# Designing a minibinder against a Pseudomonadota nucleotidyltransferase

Target, a nucleotidyltransferase from Pseudomonadota: MSATDKIKAAIWEADRHVETLAEALAEWDRSPATSWEVLEADRVRVRIVDQLLFRFIKLQDTVGERLIPATLSILREPFEEWPMRDRLNRLEKMGYLNVENWLDWREVRNRMAHEYPDQPEVRFAALMAAIDAARSLAAQYQDWLGRLGAAGLT

Starting minibinder: MTKEEAIEEIIAYFLGEIRKVIREYEEEKKSPNFNSEEGRKSLARKIRIDLRLMIWAILVVLRR

Predicted structure:
């Protein structure tokens, strides 16, 4: 698969996730729950949150596993043996992402995996952090896509 | 449970989490591959996120 084919495939996959994520974010923003208890009592909001969180995870995975290597490939970087941190540093230098933001998104995702069985307020705070992170990731992806287009690489 | 009691539980929970993060950092320092600058950045990131979660959780209680 050529570098052009790889970048197009990565963008196609990421677009599927970001479009659905943006819809879930917009739907959440129209009527956000104020607590975990309010959220749990409303099956519609639960479905919106489940979609939002799933797409946050999937978009992050697609960016990490497909878009990062595809972008480095189209930029003709010899990245294949680089550890992930070197890949991230190079792409930051080229203006495609911020390394600290990426690491923040990973940490927030890790906190989502906690159940917080006896602290619904903590569980809700972790959800709010995930929603914030999802907005930031979606915005960074759109900027990344725009930068690829401006450079004539898509 | 009163608001005060809920807030105290939230604070105790995050104090425990921050102590875990500090212990993990101290164990990482023992590794021959430890990078001190990256280790401090990771420590700071994890604590910052814990503190933000604590603040938000407290605000949820106070809005009730």
């Amino acid at each position: 698969m050529s570098a052009t084919d790889k970048i197009k495939a990565a963008i196609w996959e990421a677009d599927r996730h970001v479009e659905t994520l943006a819809e879930a974010l917009a739907e959440w923003d129209r009527s956000p729950a104020t607590s975990w208890e309010v959220l749990e009592a409303d099956r519609v909001r639960v479905r919106i949150v489940d979609q939002l969180l799933f797409r946050f995870i999937k978009l992050q995975d697609t960016v990490g596993e497909r878009l990062i290597p595809a972008t480095l490939s189209i930029l003709r970087e010899p990245f294949e043996e680089w550890p992930m941190r070197d890949r991230l540093n190079r792409l930051e230098k080229m203006g495609y992402l911020n390394v600290e933001n990426w690491l923040d998104w990973r940490e927030v995702r890790n906190r989502m995996a906690h159940e917080y069985p006896d602290q619904p307020e903590v569980r809700f705070a972790a959800l709010m952090a995930a929603i914030d992170a999802a907005r930031s990731l979606a915005a960074q992806y759109q900027d990344w896509l725009g930068r690829l287009g401006a450079a004539g690489l898509t | 449970m009163t608001k005060e009691e809920a807030i105290e539980e939230i604070i105790a929970y995050f104090l425990g989490e921050i102590r875990k993060v500090i212990r993990e950092y101290e164990e990482e320092k023992k590794s021959p591959n430890f990078n001190s600058e990256e280790g401090r950045k990771s420590l700071a990131r994890k604590i910052r996120i814990d503190l933000r979660l604590m603040i938000w959780a407290i605000l949820v209680v106070l809005r009730r």

All structures and effects on binding described here were computed, not measured.

## Step 1: W56V and A57K

W56V and A57K, in the binder's second helix, were predicted to weaken binding greatly. W56 had covered target A125, M128 and A129, while A57 sat against target E121 and V122. The variant had no reliable pose, perhaps because valine left a gap and lysine crowded a tight spot.

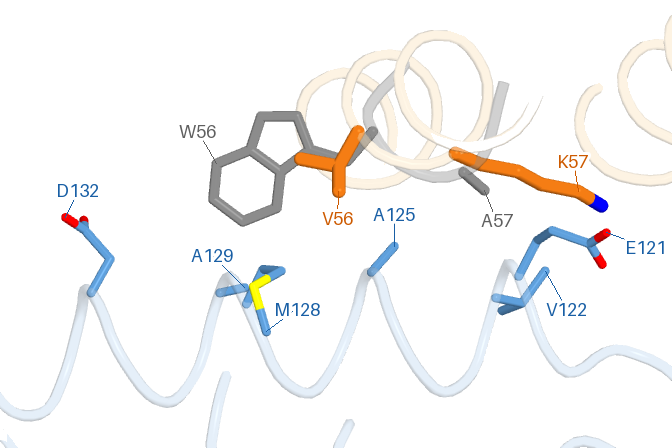
W56V and A57K near target E121, V122, A125 and M128, with old side chains gray, new ones orange and target residues blue. In every panel, a dashed line is a polar contact in that particular model; the description keeps to bonds found in a majority of the models.

## Step 2: E17I and R45K

With E17I in helix 1 and R45K in helix 2, predicted affinity was far lower. E17 had no stable contact, but R45 had formed salt bridges with target E100 and D104 and leaned on L103. Lysine keeps the charge but lacks arginine's broad hydrogen-bonding head. That may have mattered, though the complex could not be modelled with confidence.

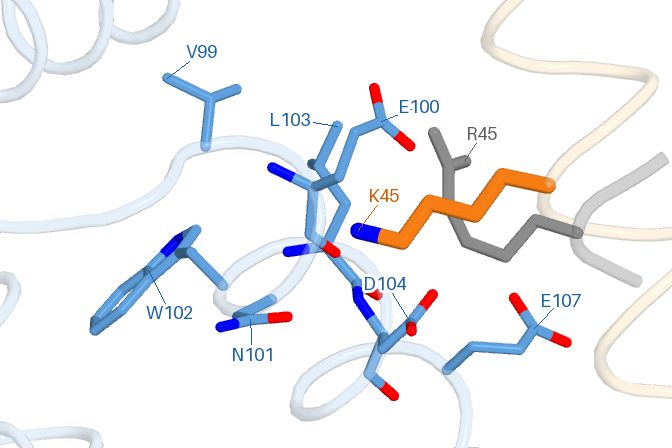
R45K near target E100, L103 and D104, with the variant overlaid on the earlier pose.

## Step 3: R45E and L53T

The variant with R45E and L53T was predicted to bind much worse. No dependable pose emerged. Glutamate would probably repel target E100 and D104, and threonine offers less nonpolar surface than L53 had laid against target A125.

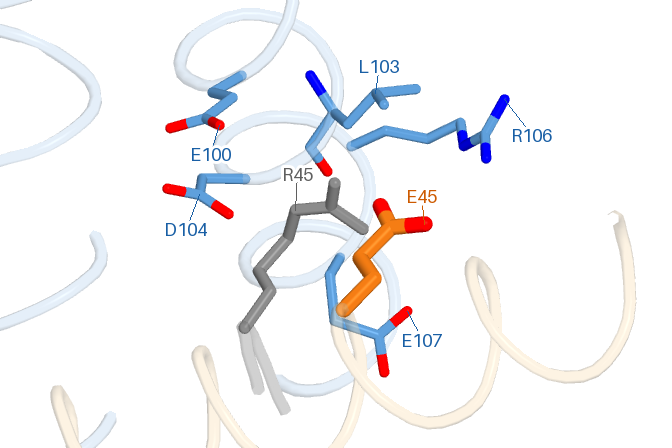
R45E near target E100, L103 and D104.

## Step 4: Y13S and R63M

Y13S and R63M lowered predicted affinity sharply. In helix 1, Y13 had rested on target Y116 and V122, whereas serine only hydrogen-bonded to Q119. Binder I10 also left target E121. Late in helix 2, methionine could not keep R63's hydrogen bond to the backbone of target T34. The new polar contact apparently did not repay these losses.

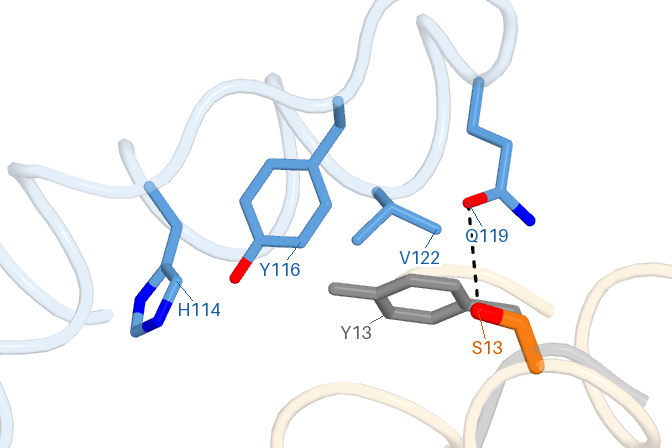
Y13S near target Y116, Q119 and V122.

## Step 5: E9R and D50S

E9R and D50S were predicted to strengthen binding, and the variant became the best design so far. In helix 1, E9 had made no lasting contact, but arginine reached the backbone of target D118. In helix 2, serine replaced D50's salt bridge to target R111 with a hydrogen bond, and binder L53 gained packing against R111. Either substitution could have supplied the benefit.

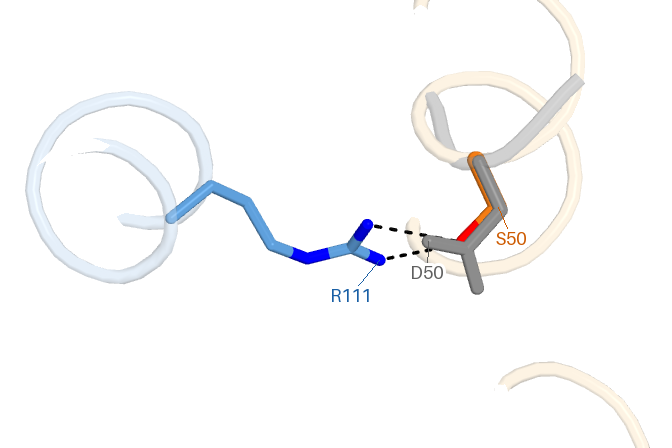
D50S beside target R111.

## Step 6: R48S and V61K

Predicted affinity fell steeply with R48S and V61K, both in helix 2. Lysine kept V61's packing on target E121 and added a salt bridge, but serine gave up R48's bridge to target D104. Binder R45 lost D104 too, R52 switched to it from target D132, and W56 left target A129. This rearrangement may have outweighed the new charge pair.

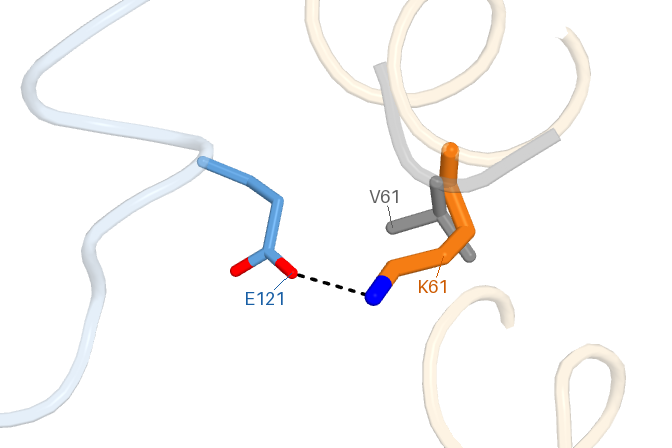
V61K beside target E121.

## Step 7: E4A and K46L

E4A and K46L gave a design predicted to bind worse. Position 4, in helix 1, touched the target in neither form. In helix 2, leucine preserved K46's packing on target E107 and the backbone hydrogen bond with R111. Binder R64 gained a salt bridge to target E37, while R45 lost its bridge to D104. Removing a positive charge near this acidic patch may have hurt, but the direct contacts did not explain the result.

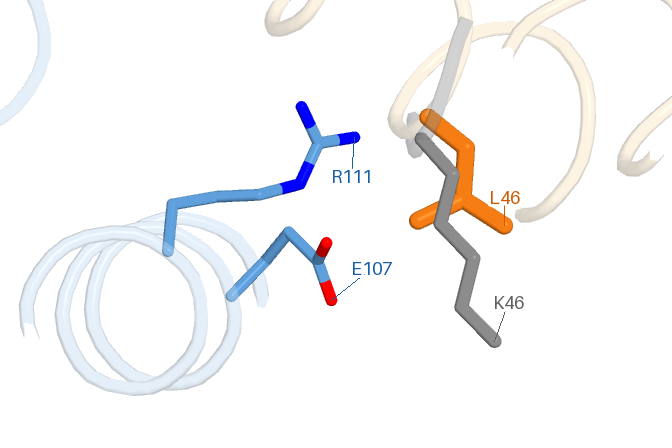
K46L near target E107 and R111.

## Step 8: R45L and S50D

R45L and S50D were predicted to weaken binding substantially. Aspartate restored the original salt bridge to target R111. Leucine still packed on target L103 and D104 but could not pair with E100 or D104, and binder R48 also lost its bridge to D104. Packing alone seemed a poor replacement for arginine, although the reversion at position 50 may have contributed.

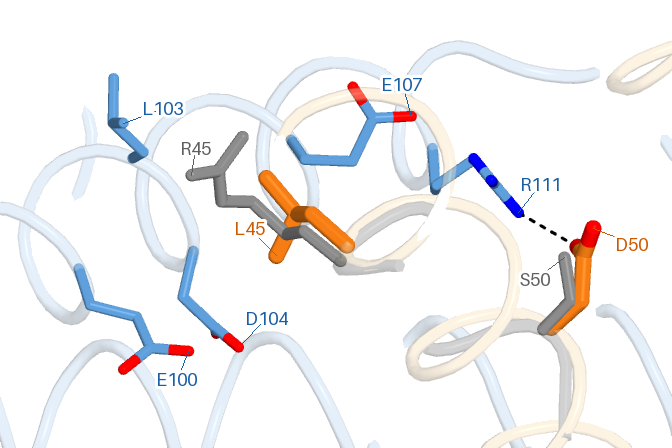
R45L and S50D near target E100, L103, D104 and R111.

## Step 9: F14A and R52E

F14A and R52E left predicted affinity about the same, and neither was kept. Alanine removed F14's contact from helix 1 to target V122, and glutamate ended R52's salt bridge to target D132. Binder L53 gained target A126, while V60 left E121. The lost contacts appeared dispensable, unless other changes offset them.

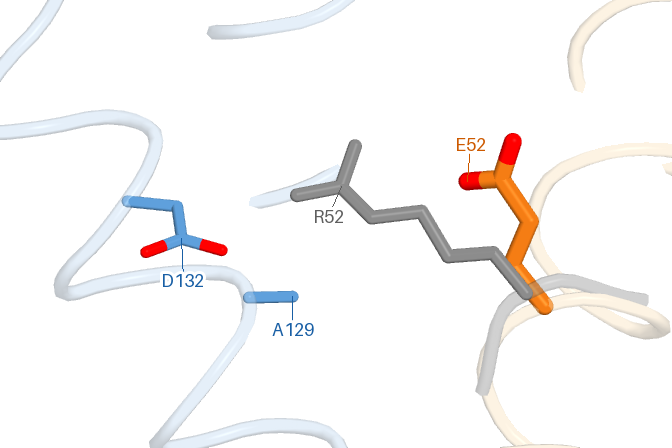
R52E near target A129 and D132.

## Step 10: F14Y and K46L

Combining F14Y with K46L lowered predicted affinity. Tyrosine lay on target V122 as phenylalanine had. Leucine stayed against target E107, but the backbone hydrogen bond with R111 disappeared, as did binder I49's packing on R111. R45 again lost its bridge to target D104. The echo of step 7 cast suspicion on K46L without isolating it.

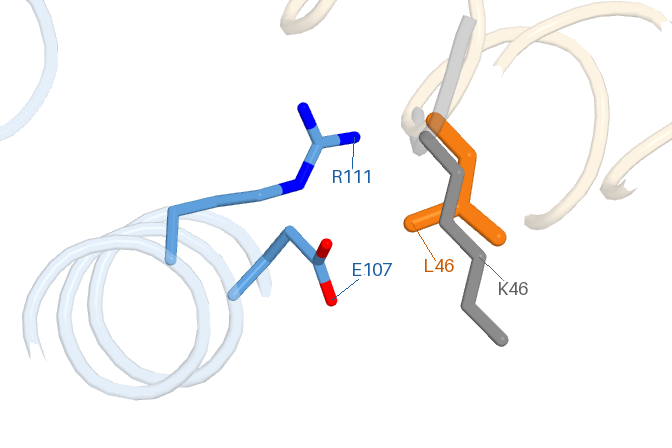
K46L near target E107 and R111.

## Step 11: R45L and A57L

With R45L and A57L, the design was predicted to bind far worse. Its placement on the target was uncertain. Leucine at 45 could not form the bridges to target E100 and D104, and leucine at 57 may have been too bulky for the space beside target E121 and V122.

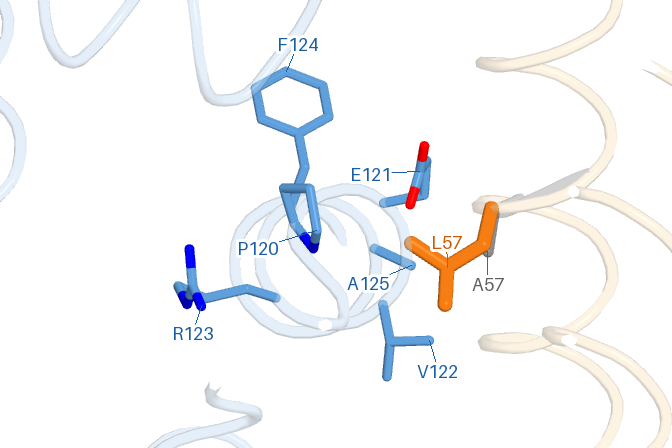
A57L near target E121, V122 and A125, with the variant overlaid on the earlier pose.

## Step 12: W56R and A57V

W56R and A57V brought a large drop in predicted affinity. Arginine kept contact with target A125 and M128 and paired with D132, but it lost A129, and binder R52 lost its own bridge to D132. Valine touched target E121 but not V122, and binder I10 and V60 both left E121. A charged chain probably covered this nonpolar patch less well than tryptophan, and the branched valine may have disturbed the fit.

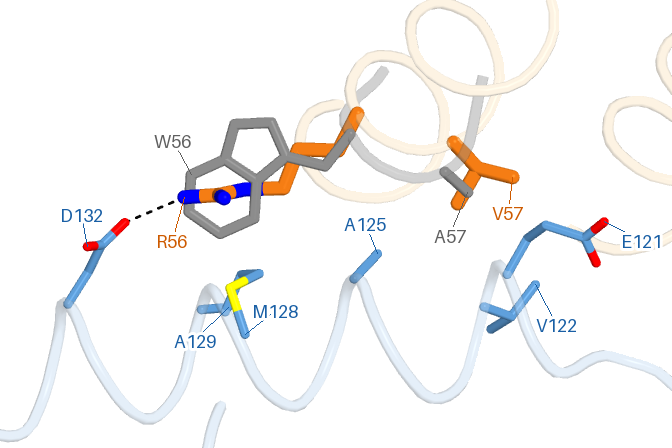
W56R and A57V near target E121, A125, M128 and D132.

## Step 13: L43F and L53M

L43F and L53M, both in helix 2, raised predicted affinity and were carried forward in the new best design so far. Position 43 had no consistent target contact before or after. Methionine kept L53's packing on target R111 and A125 and extended to A126, although binder A57 left target V122 and binder E38 approached the like-charged target E100. Methionine's longer, flexible chain plausibly fitted better, but an indirect effect of F43 remained possible.

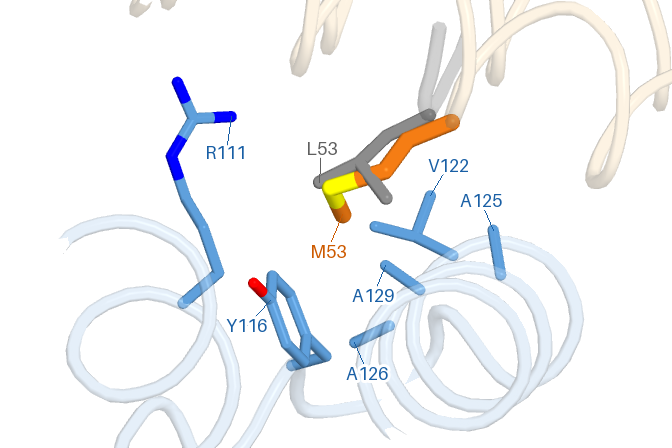
L53M near target R111, A125 and A126.

## Step 14: R63I and R64E

At the binder's C-terminus, R63I and R64E were predicted to weaken binding severely. R63 had only grazed target T34, and isoleucine made no stable contact. Glutamate at 64 hydrogen-bonded to T34 but surrendered R64's salt bridge to target E121. Reversing the charge near that acid was the likelier cause.

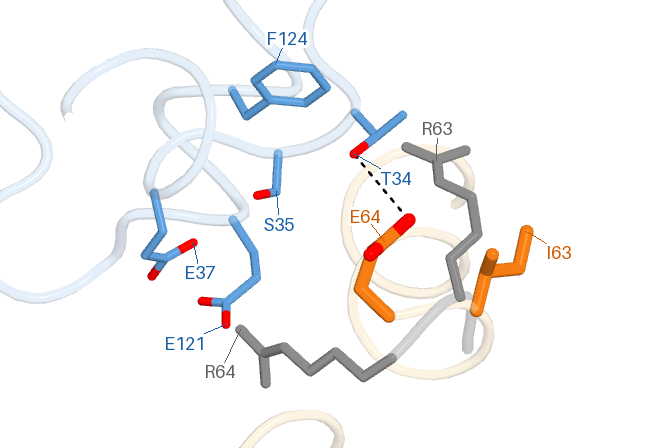
R63I and R64E near target T34, E37 and E121.

## Step 15: R45K and A57L

Predicted affinity was much lower with R45K and A57L. The binder adopted a different pose, in which K45 had none of arginine's contacts with target E100, L103 and D104. L57 lay on target A125 and A126, whereas alanine had touched E121. Both substitutions had already appeared in variants with uncertain poses, so either might have displaced the helix.

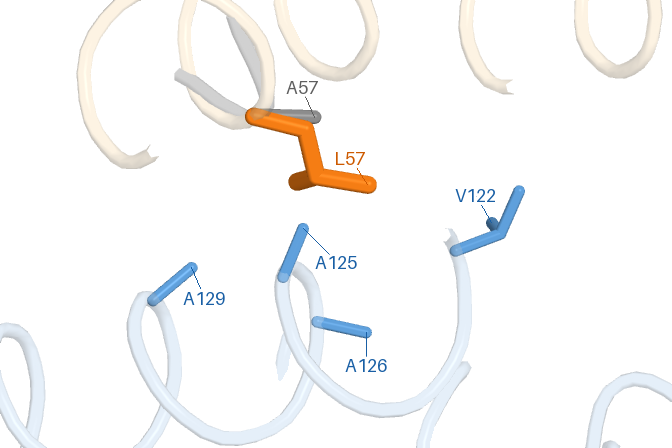
A57L near target V122, A125 and A126, with the old binder overlaid on the new pose.

## Step 16: A57N and V60Q

The A57N and V60Q variant was predicted to bind far less well. Asparagine remained against target E121, but glutamine merely brushed T34, abandoning V60's packing on target S35, E121 and F124. Binder R9, I10 and M53 also lost contacts with target D118, E121 and R111, respectively. Larger, polar side chains seemed to unsettle this close-fitting end of helix 2.

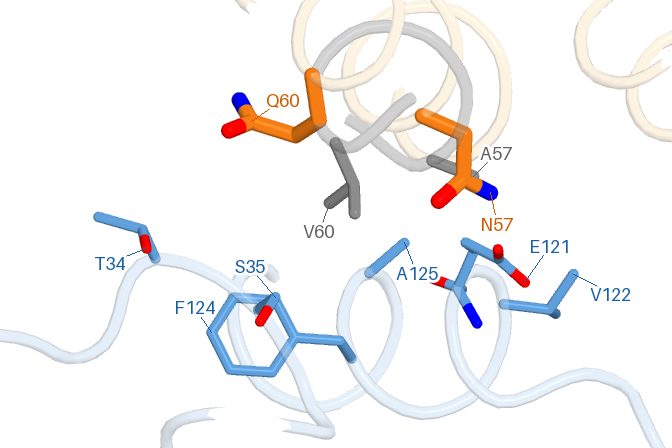
A57N and V60Q near target T34, S35, E121 and F124.

## Step 17: S50H and M53L

S50H and M53L were predicted to weaken binding. Histidine lay against target R111 without serine's hydrogen bond, and leucine no longer reached target A126. Binder E17 gained a salt bridge to R111, but K46 lost its backbone hydrogen bond there. The result was consistent with a preference for serine and methionine, without separating their effects.

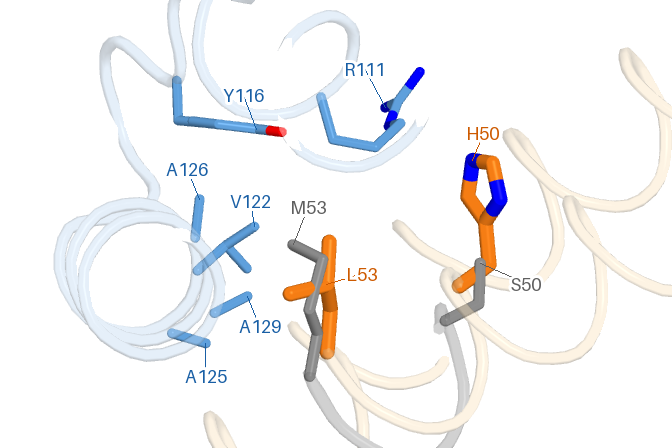
S50H and M53L near target R111, A125 and A126.

## The final design

The best design overall came from step 13. It carried E9R, L43F, D50S and L53M, had a confidently modelled interface, and was predicted to bind far better than the starting minibinder.

Final sequence: MTKEEAIERIIAYFLGEIRKVIREYEEEKKSPNFNSEEGRKSFARKIRISLRMMIWAILVVLRR

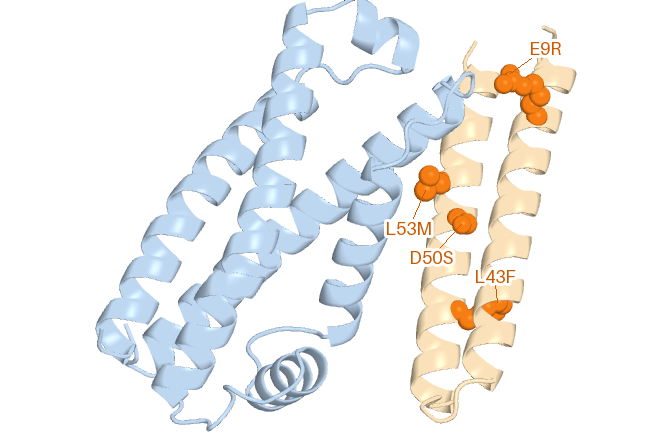
The whole final complex, with the target pale blue, the binder pale orange and side chains that differ from the start as orange spheres.

## What this target wants from a binder

Because substitutions came in pairs, preferences at single positions are inferences. The predictions favor a second helix that brings positive charge to the target's acidic E100, D104 and E107: arginine at binder positions 45 and 48, and lysine at 46. Every variant that replaced R45, even with lysine, had much lower predicted affinity.

Further along, they favor a small hydrogen-bonding serine at 50 against target R111, methionine at 53 reaching A125 and A126, and tryptophan at 56 covering A125, M128 and A129. Around target E121, they favor alanine at 57, compact nonpolar valine at 60 and arginine at 64. From helix 1, they favor tyrosine at 13 against target Y116 and V122, and arginine at 9 reaching the D118 backbone. F14 and R52 appear more negotiable.

The predictions argue against acidic residues at 45 or 64, anything larger than alanine at 57, and trading close packing at 13, 56 or 60 for polar side chains, even when a new hydrogen bond or salt bridge forms.